The target is a MoaF-like domain-containing protein from Bacillota.

Target sequence: MTMYEKLNGKQLEVKYETGAHYRMTYLSENELKWEALSEVAEGEATTGTEPYWAYEVAEGIYHIDWIEQDGMTAAQTVDFNKLQATAFLTWGDESERGGRGKILMHGTITVIG

Starting binder sequence: DDVVRRLARLLGLEQLLRHNEEARSLLAFYLHRFRRRHGGSIDDDDLYRFARFLFRRFAAFAARAQQ

Backbone model:
């Protein structure tokens, strides 16, 4: 079952331990929308639409990747059995290993709809 | 670099950042987005507004780091 089929007609809320909170809508097999539900810094986008790639790596456990237009890359695992998510984000930063900054975030999920 | 030290001092985060990799990553993440948005020029008003946002975001880290 694809991520889109799993969440068709539904939304996924992800709340990270960092305080970041997002609503994810899987618009198709190839495109997702994210919406910030927590405060963002002044001037930051509150929503975006991204092409994505996903696999069900085990029953009810999905790996999802996307690359934002500025090169920020997200690799996420969503576990519908435990209602948990982990996200690895990376961006260009020449002062860091391999020229990449990174953050690993953990959180919980809620299916809406 | 100097912006990182100023923010750490303004927010009282020097100890947290010294000893917590997740906190350093979170700062780096938000600082990257802040710099991208402002290009190469950042005035003090922008820095103070950003510092207030960061303070709210780091409150949970400060509490957890003391456990």
């Amino acid at each position: 079952m694809t991520m889109y089929e799993k969440l068709n007609g539904k939304q996924l809320e992800v709340k990270y331990e960092t305080g970041a909170h997002y609503r994810m809508t899987y618009l198709s097999e190839n495109e997702l929308k994210w919406e910030a539900l927590s405060e963002v810094a002044e001037g930051e986008a509150t929503t975006g639409t991204e092409p994505y790639w996903a696999y069900e790596v085990a029953e009810g456990i999905y790996h999802i990747d996307w690359i934002e237009q500025d090169g920020m890359t997200a690799a996420q695992t969503v576990d519908f059995n435990k209602l948990q998510a982990t996200a690895f984000l990376t961006w260009g930063d020449e002062s860091e290993r391999g020229g990449r900054g990174k953050i690993l975030m953990h959180g919980t999920i809620t299916v809406i709809g | 670099d100097d912006v990182v030290r100023r923010l750490a001092r303004l927010l009282g985060l020097e100890q947290l950042l010294r000893h917590n990799e997740e906190a350093r990553s979170l700062l780096a993440f938000y600082l990257h987005r802040f710099r991208r948005r402002h290009g190469g020029s950042i005035d003090d008003d922008d820095l103070y507004r950003f510092a207030r946002f960061l303070f709210r975001r780091f409150a949970a880290f400060a509490a957890r780091a003391q456990q």

The structures and binding effects described here are plausible, but all are computed predictions rather than measurements.

The first round combines R57E, A60H and F61T, and what these mutations do, basically, is reduce predicted binding. In the binder's fourth helix, Arg57 normally hydrogen-bonds to the backbone of target Gly19 and Glu39, while Ala60 and Phe61 graze target Glu17 and Thr18. The mutant cannot be placed reliably on the target. A glutamate facing this acidic patch may be repelled, but the three changes cannot be separated.

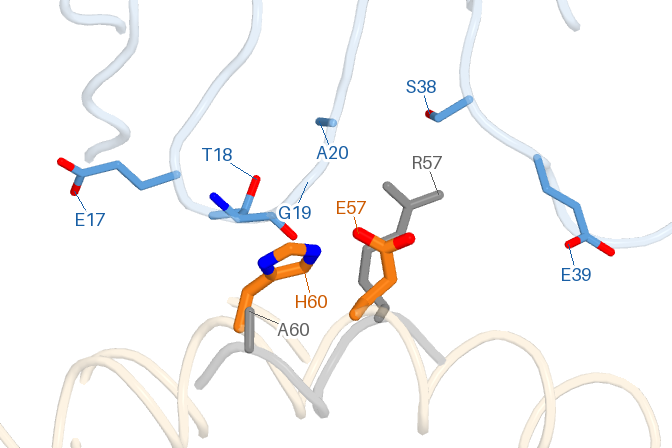
R57E and A60H near target Glu17, Thr18, Gly19 and Glu39, with old side chains in gray, new ones in orange and target residues in blue. Only one of the repeated predictions is pictured each time, with dashes for its possible hydrogen bonds; a bond that most other predictions lack is treated as absent in the text.

If the binder takes on A65Q, its engagement with the target will likely be preserved. Near the end of the fourth helix, neither alanine nor glutamine makes lasting contact with the target. The parent sequence stays as it is.

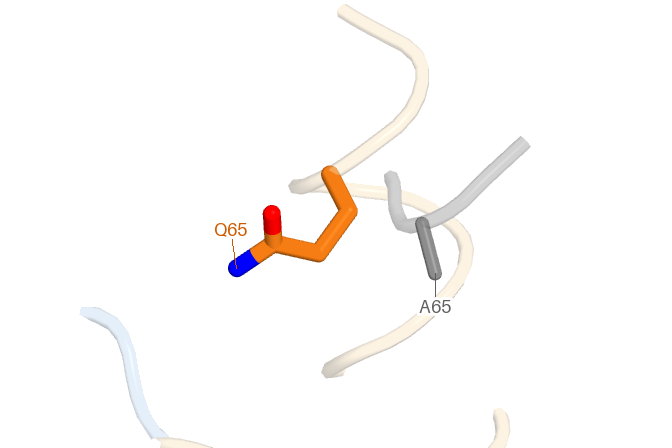
A65Q, with the old binder laid onto the new pose and no target residue close enough to draw.

For F53Y, predicted binding to the target is lower. Binder Phe53, in the fourth helix, rests against the target loop of Glu39, Val40 and Ala41. Tyrosine adds only a hydroxyl, yet the binder's placement becomes uncertain. The spot may suit a wholly nonpolar ring.

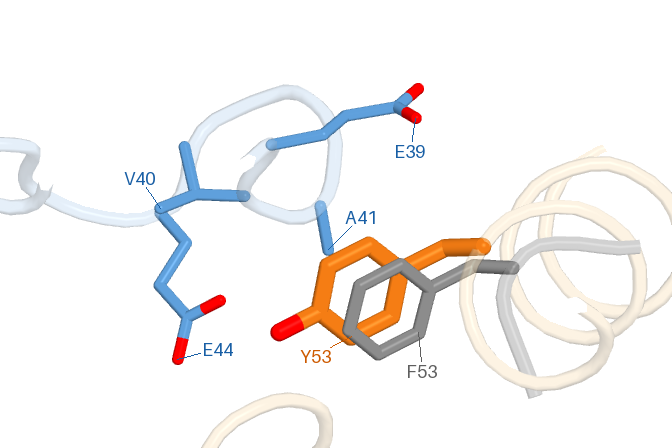
F53Y beside target Glu39, Val40, Ala41 and Glu44.

Under D44E, the modelled affinity of this binder does not appreciably move. The mutation lengthens an acidic side chain in the fourth helix, but neither version holds a contact with the target. It is not carried forward.

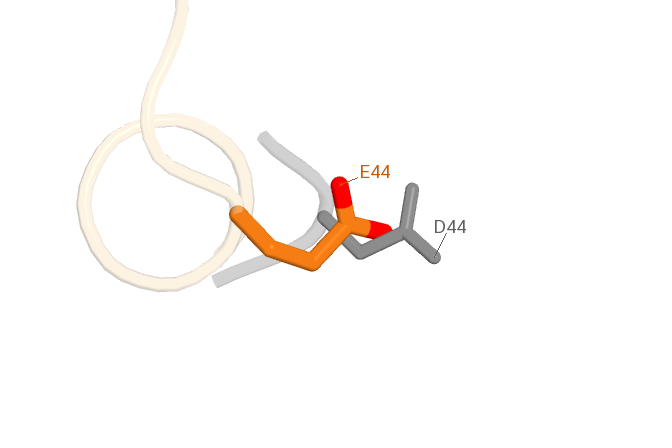
D44E, with no target residue near enough to be shown.

Were the binder to take on R36K, R37Y and F53R, the expected result would be a loss of binding. In the parent's third helix, Arg36 forms a salt bridge with target Asp70 and Arg37 with target Glu44. Lysine keeps the first charge, tyrosine removes the second, and arginine replaces the ring lying on the target's Glu39 to Ala41 loop. No dependable pose emerges to show which change matters most.

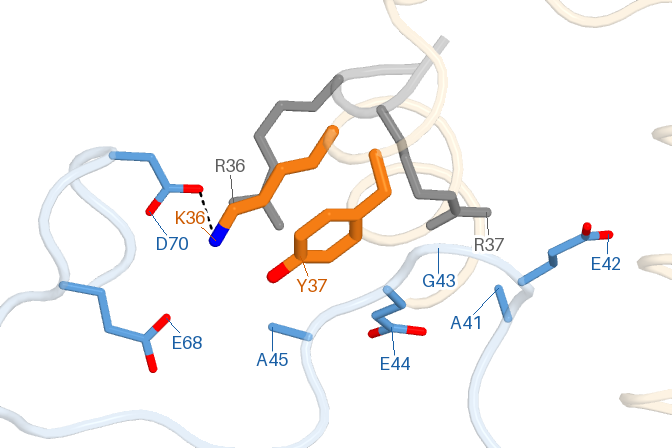
R37Y and R36K near target Glu42, Gly43, Glu44 and Asp70.

Predicted affinity following F53V and R64K, with the parent sequence as reference, decreases. Valine offers the target loop much less surface than Phe53, and lysine replaces an arginine in the fourth helix that hydrogen-bonds to the backbone of target Glu17. Either could contribute, and the new contacts are unknown because the pose is unreliable.

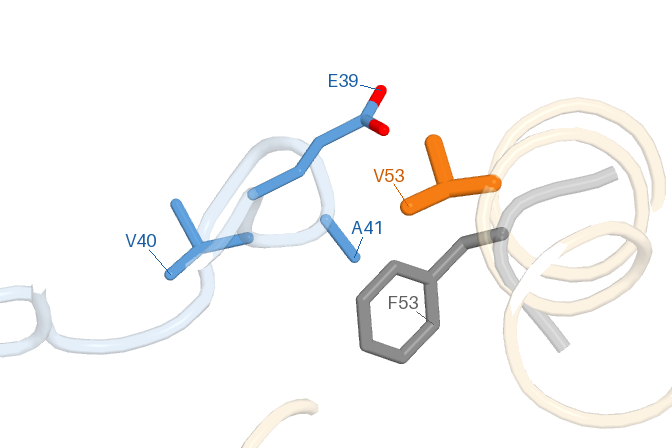
F53V next to target Glu39, Val40 and Ala41.

What V4K, A28N and A60T do together is boost predicted binding. Position 4, in the binder's first helix, stays off the interface. Asn28, in the third, brushes target Trp91 as alanine did and now also Glu96. Thr60 lightly meets target Thr18 and Gly19, where alanine grazed Glu17. Binder Arg64 even loses its hydrogen bond to Glu17, so the contacts offer no clear explanation. All three mutations enter the parent sequence.

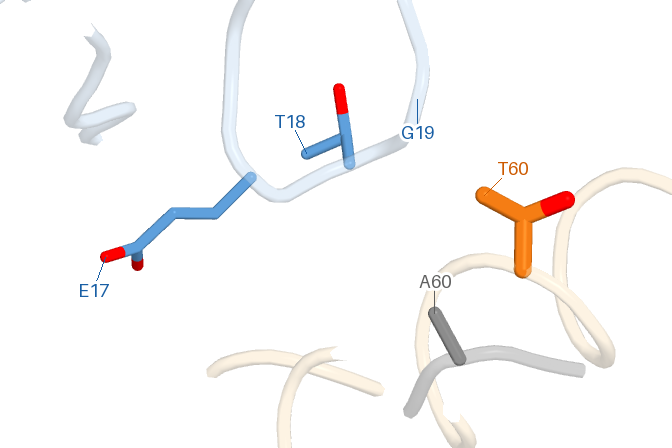
A60T alongside target Glu17, Thr18 and Gly19.

If the binder takes on R33N, R37V and R57Y, its engagement with the target will likely be impaired. Asn33 and Val37 still lie against target Glu44, but the salt bridges their arginines made with it are gone, as is Arg37's hydrogen bond to the target's Glu42 backbone. Tyr57 keeps a hydrogen bond to the target's Glu39 backbone and trades the one to Gly19 for contact with Thr18 and Gly19. Binder Arg64 also leaves Glu17. Stripping positive charge from a face that meets acidic loops is a plausible cause.

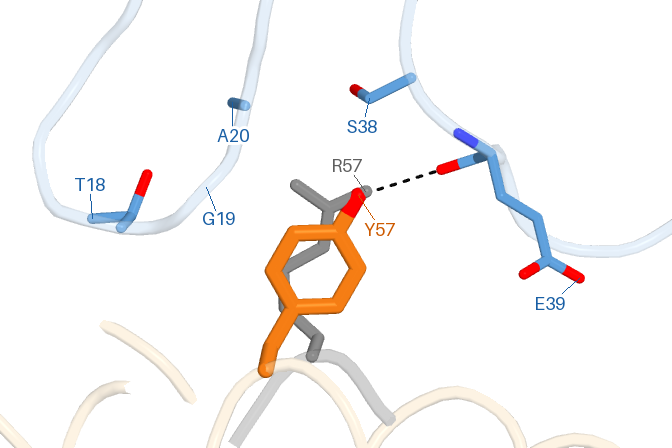
R57Y among target Thr18, Gly19, Ser38 and Glu39.

For E22L with F29M, predicted binding is much higher. Both sit in the third helix. Glu22 had no stable partner, whereas Leu22 nestles against target Glu17, Thr18 and Ile103. Met29 touches only target Trp91, where phenylalanine also reached Met72, Leu89 and Ile103. Elsewhere on the binder, Phe61 settles onto target Thr18 and Arg64 onto Gly19, while Arg33 loses its salt bridge.

Replacing a negative charge near Glu17 with a hydrophobic side chain is an appealing explanation, although the flexible methionine may also help the helix seat itself. Neither mutation is tested alone, and both join the parent sequence.

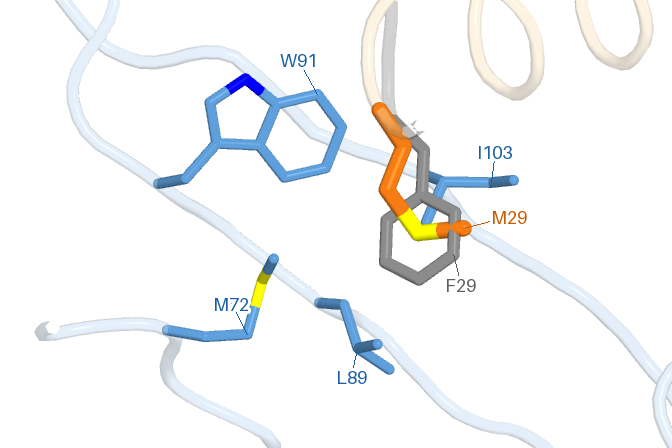
F29M facing target Met72, Leu89, Trp91 and Ile103.

Under S25Q and F53V, modelled affinity moves sharply downward. Binder Ser25, in the third helix, lies on target Ile103 and hydrogen-bonds to the backbone of Lys102. The longer glutamine keeps Ile103 but bonds to the Leu104 backbone instead. Val53 reaches only target Ala41, giving up Glu39 and Val40, and binder Arg57 loses its hydrogen bond to Gly19. Reduced coverage of the loop and a shifted fit along the strand could both be costly.

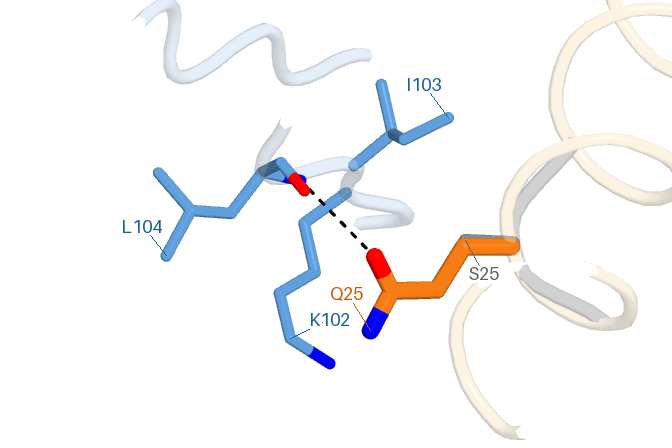
S25Q beside target Lys102, Ile103 and Leu104.

Were the binder to take on L22R, R37N and R64E, the predicted result would be a large loss of binding. Arg22 gains a salt bridge with target Glu17 and a hydrogen bond to the Leu104 backbone, but gives up leucine's close fit against Thr18 and Ile103. Asn37 loses the salt bridge to target Glu44 and the hydrogen bond to Glu42. Glu64 puts a negative charge against target Glu17. Binder Phe61 leaves Thr18 as Arg57 and Thr60 move onto it, and binder Phe50 meets Ala41. The new contacts apparently cannot offset lost hydrophobic burial and poorer charge matching.

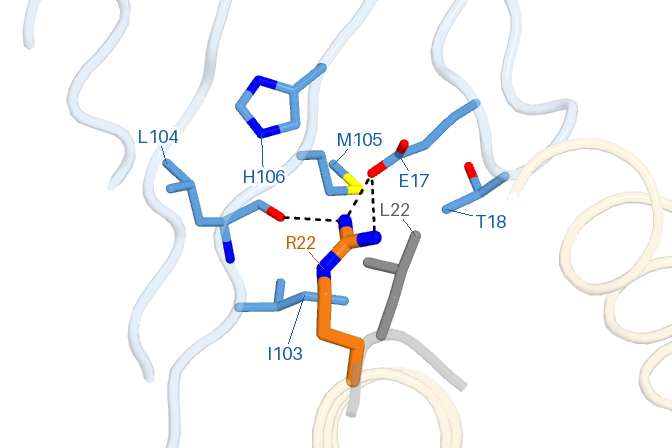
L22R near target Glu17, Thr18, Ile103 and Leu104.

Computed affinity following E21V decreases relative to the parent sequence. Binder Glu21, in the third helix, forms a salt bridge with target Lys102, while valine finds no lasting partner. Binder Arg64 also slips off target Gly19. The missing bridge need not be the cause, since valine is branched close to the backbone and tends to sit poorly in helices.

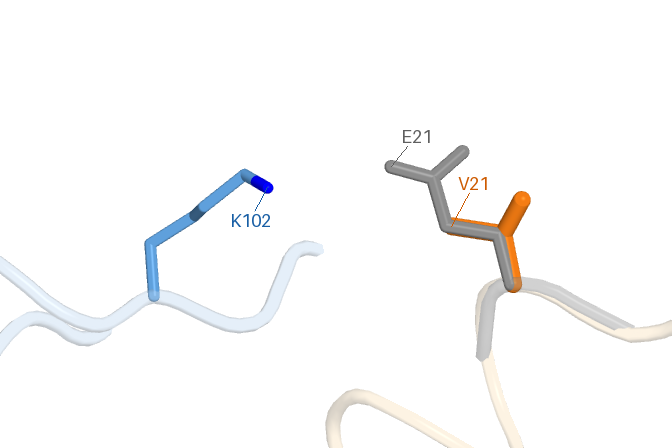
E21V opposite target Lys102.

What F53Y does to the current parent sequence is reduce predicted binding, as it did to the starting binder. This time the pose is clear: tyrosine covers target Glu39, Val40 and Ala41 just as phenylalanine does, though binder Arg64 loses touch with Gly19. The local contacts do not explain the drop, but the hydroxyl may shed water without finding a partner.

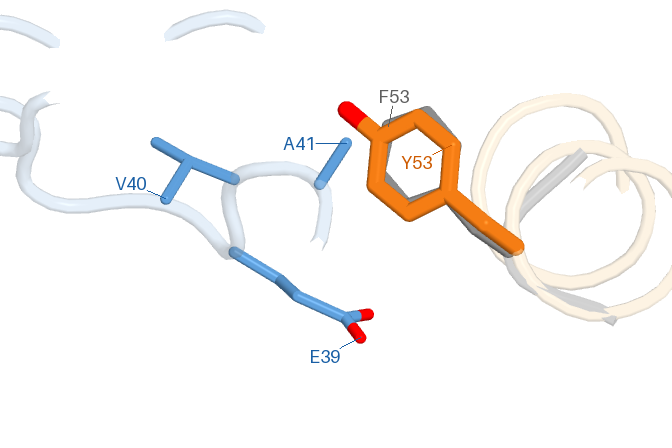
F53Y against target Glu39, Val40 and Ala41.

If the binder takes on S25Y, M29Y and R57D, its engagement will likely be severely impaired. Bulky rings replace Ser25, which sits close to the target's Lys102 and Ile103 strand, and Met29, which leans on target Trp91. Aspartate replaces the arginine that bonds to the backbone of target Gly19 and Glu39. Crowding and repulsion are both possible, but there is no trustworthy pose to check.

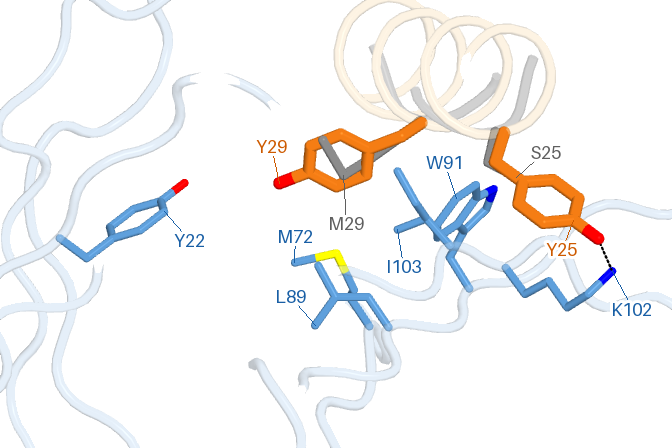
M29Y and S25Y near target Met72, Trp91, Lys102 and Ile103.

For F61H, predicted binding is lower. Binder Phe61 sits against target Thr18, whereas the smaller, more polar histidine only skims Glu17. Binder Leu22 also loses Thr18, and Arg64 loses Gly19. This suggests that the phenyl ring supports a hydrophobic cluster around Thr18 that involves both of the contacting helices.

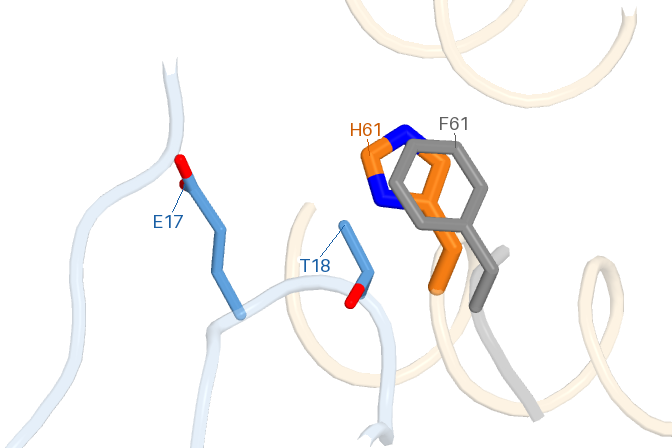
F61H by target Glu17 and Thr18.

Under R64L, the modelled affinity moves upward. Arginine rested on target Gly19, while leucine makes only light contact along Tyr16, Glu17, Thr18 and Gly19. Further along the interface, binder Arg57 gains a salt bridge with target Glu39. Leucine favors helices and may let this end of the binder settle better, so the benefit could be indirect. R64L becomes part of the parent sequence.

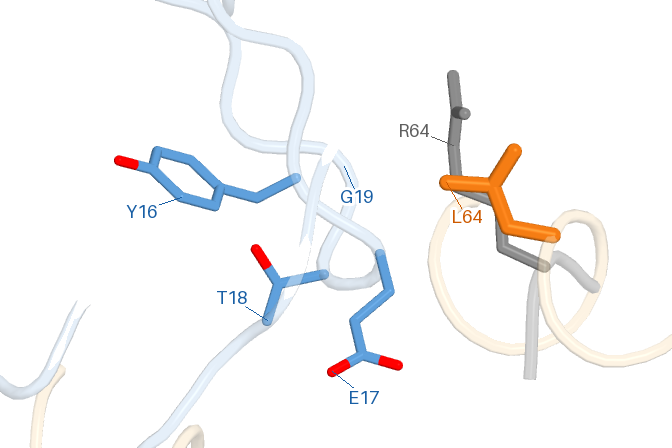
R64L along target Tyr16, Glu17, Thr18 and Gly19.

Were the binder to take on R49A, R56Q and F61V, the expected result would be a large loss of binding. Ala49 and Gln56, in the fourth helix, give up salt bridges with target Glu42 and Glu39, and Val61 hardly reaches Thr18. Binder Phe53 loses Glu39, and Arg57 exchanges its salt bridge there for a backbone hydrogen bond. Leu64 moves closer to target Glu17, apparently too little to make up for the weakened charge pairing and lost ring.

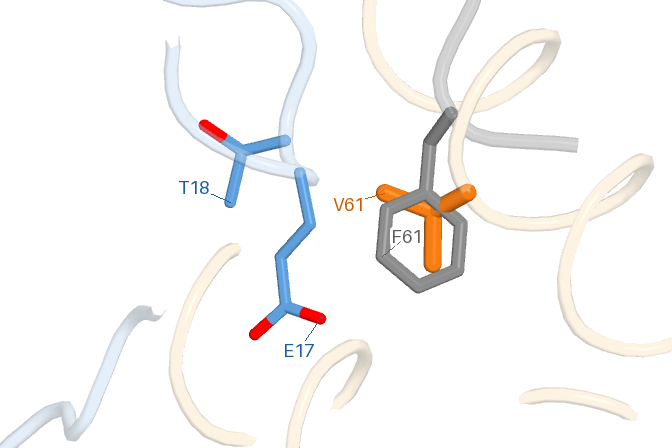
F61V near target Glu17 and Thr18.

Predicted affinity following R33K, with the parent sequence as reference, is maintained. Binder Arg33 lies against target Glu44 but no longer forms a salt bridge with it. Lysine, also long and positive, makes the same contact. The parent keeps arginine.

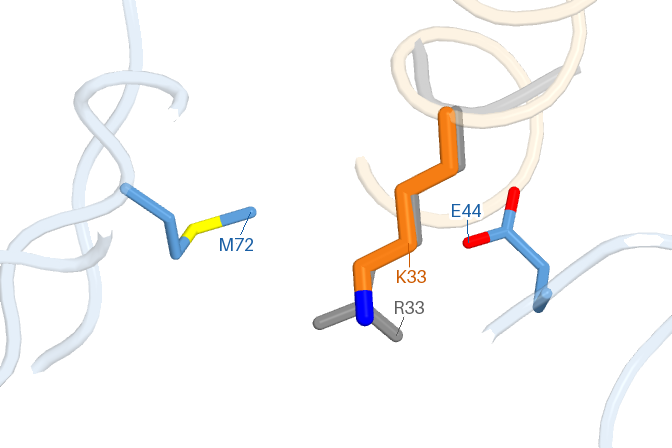
R33K with target Glu44 and Met72.

What E21S does, basically, is leave predicted binding as it was. Serine, like valine earlier, gives up the salt bridge to target Lys102 and makes no stable contact. The bridge therefore seems dispensable here. Valine's penalty may reflect its nonpolar, branched shape or the different parent it was tried in. Glu21 is retained.

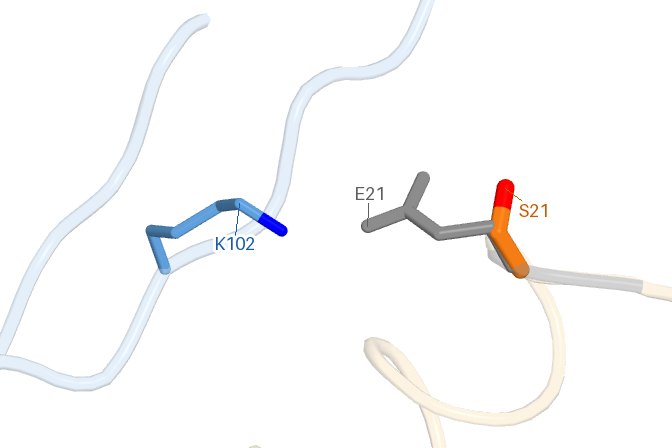
E21S across from target Lys102.

The best design overall carries V4K, E22L, A28N, F29M, A60T and R64L. It has a confidently modelled interface and is predicted to bind far better than the starting binder.

Final binder sequence: DDVKRRLARLLGLEQLLRHNELARSLLNMYLHRFRRRHGGSIDDDDLYRFARFLFRRFATFAALAQQ

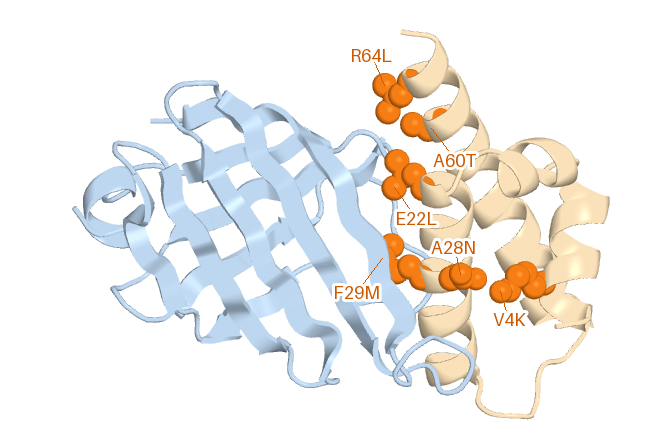
The whole final complex, with the target in pale blue, the binder in pale orange and side chains that differ from the start as orange spheres.

Against this target, the predictions favor hydrophobic contact around Thr18 and Ile103, supplied by binder Leu22, Leu26 and Phe61, with leucine preferred to arginine at nearby position 64. Binder Met29 and His32 cover target Trp91, and a small Ser25 fits against the Lys102 and Ile103 strand, though the evidence for positions 22, 25 and 29 comes only from combined mutations. At position 53, phenylalanine is favored for the target's Glu39 to Ala41 loop, where even tyrosine fares worse.

The predictions also favor positive charge facing the target's acidic loops: binder Arg37 at Glu44, Arg49 at Glu42, and Arg56 and Arg57 at Glu39, with Arg36 beside Asp70. These too are supported as a group rather than singly. Position 33 accepts lysine, position 21 accepts serine but fares worse with valine, and positions 44 and 65 tolerate the changes tried. The predictions argue against smaller or more polar replacements for Phe53 and Phe61, and against combinations that enlarge Ser25, strip the arginines from the acidic loops or place acids at binder positions 57 and 64.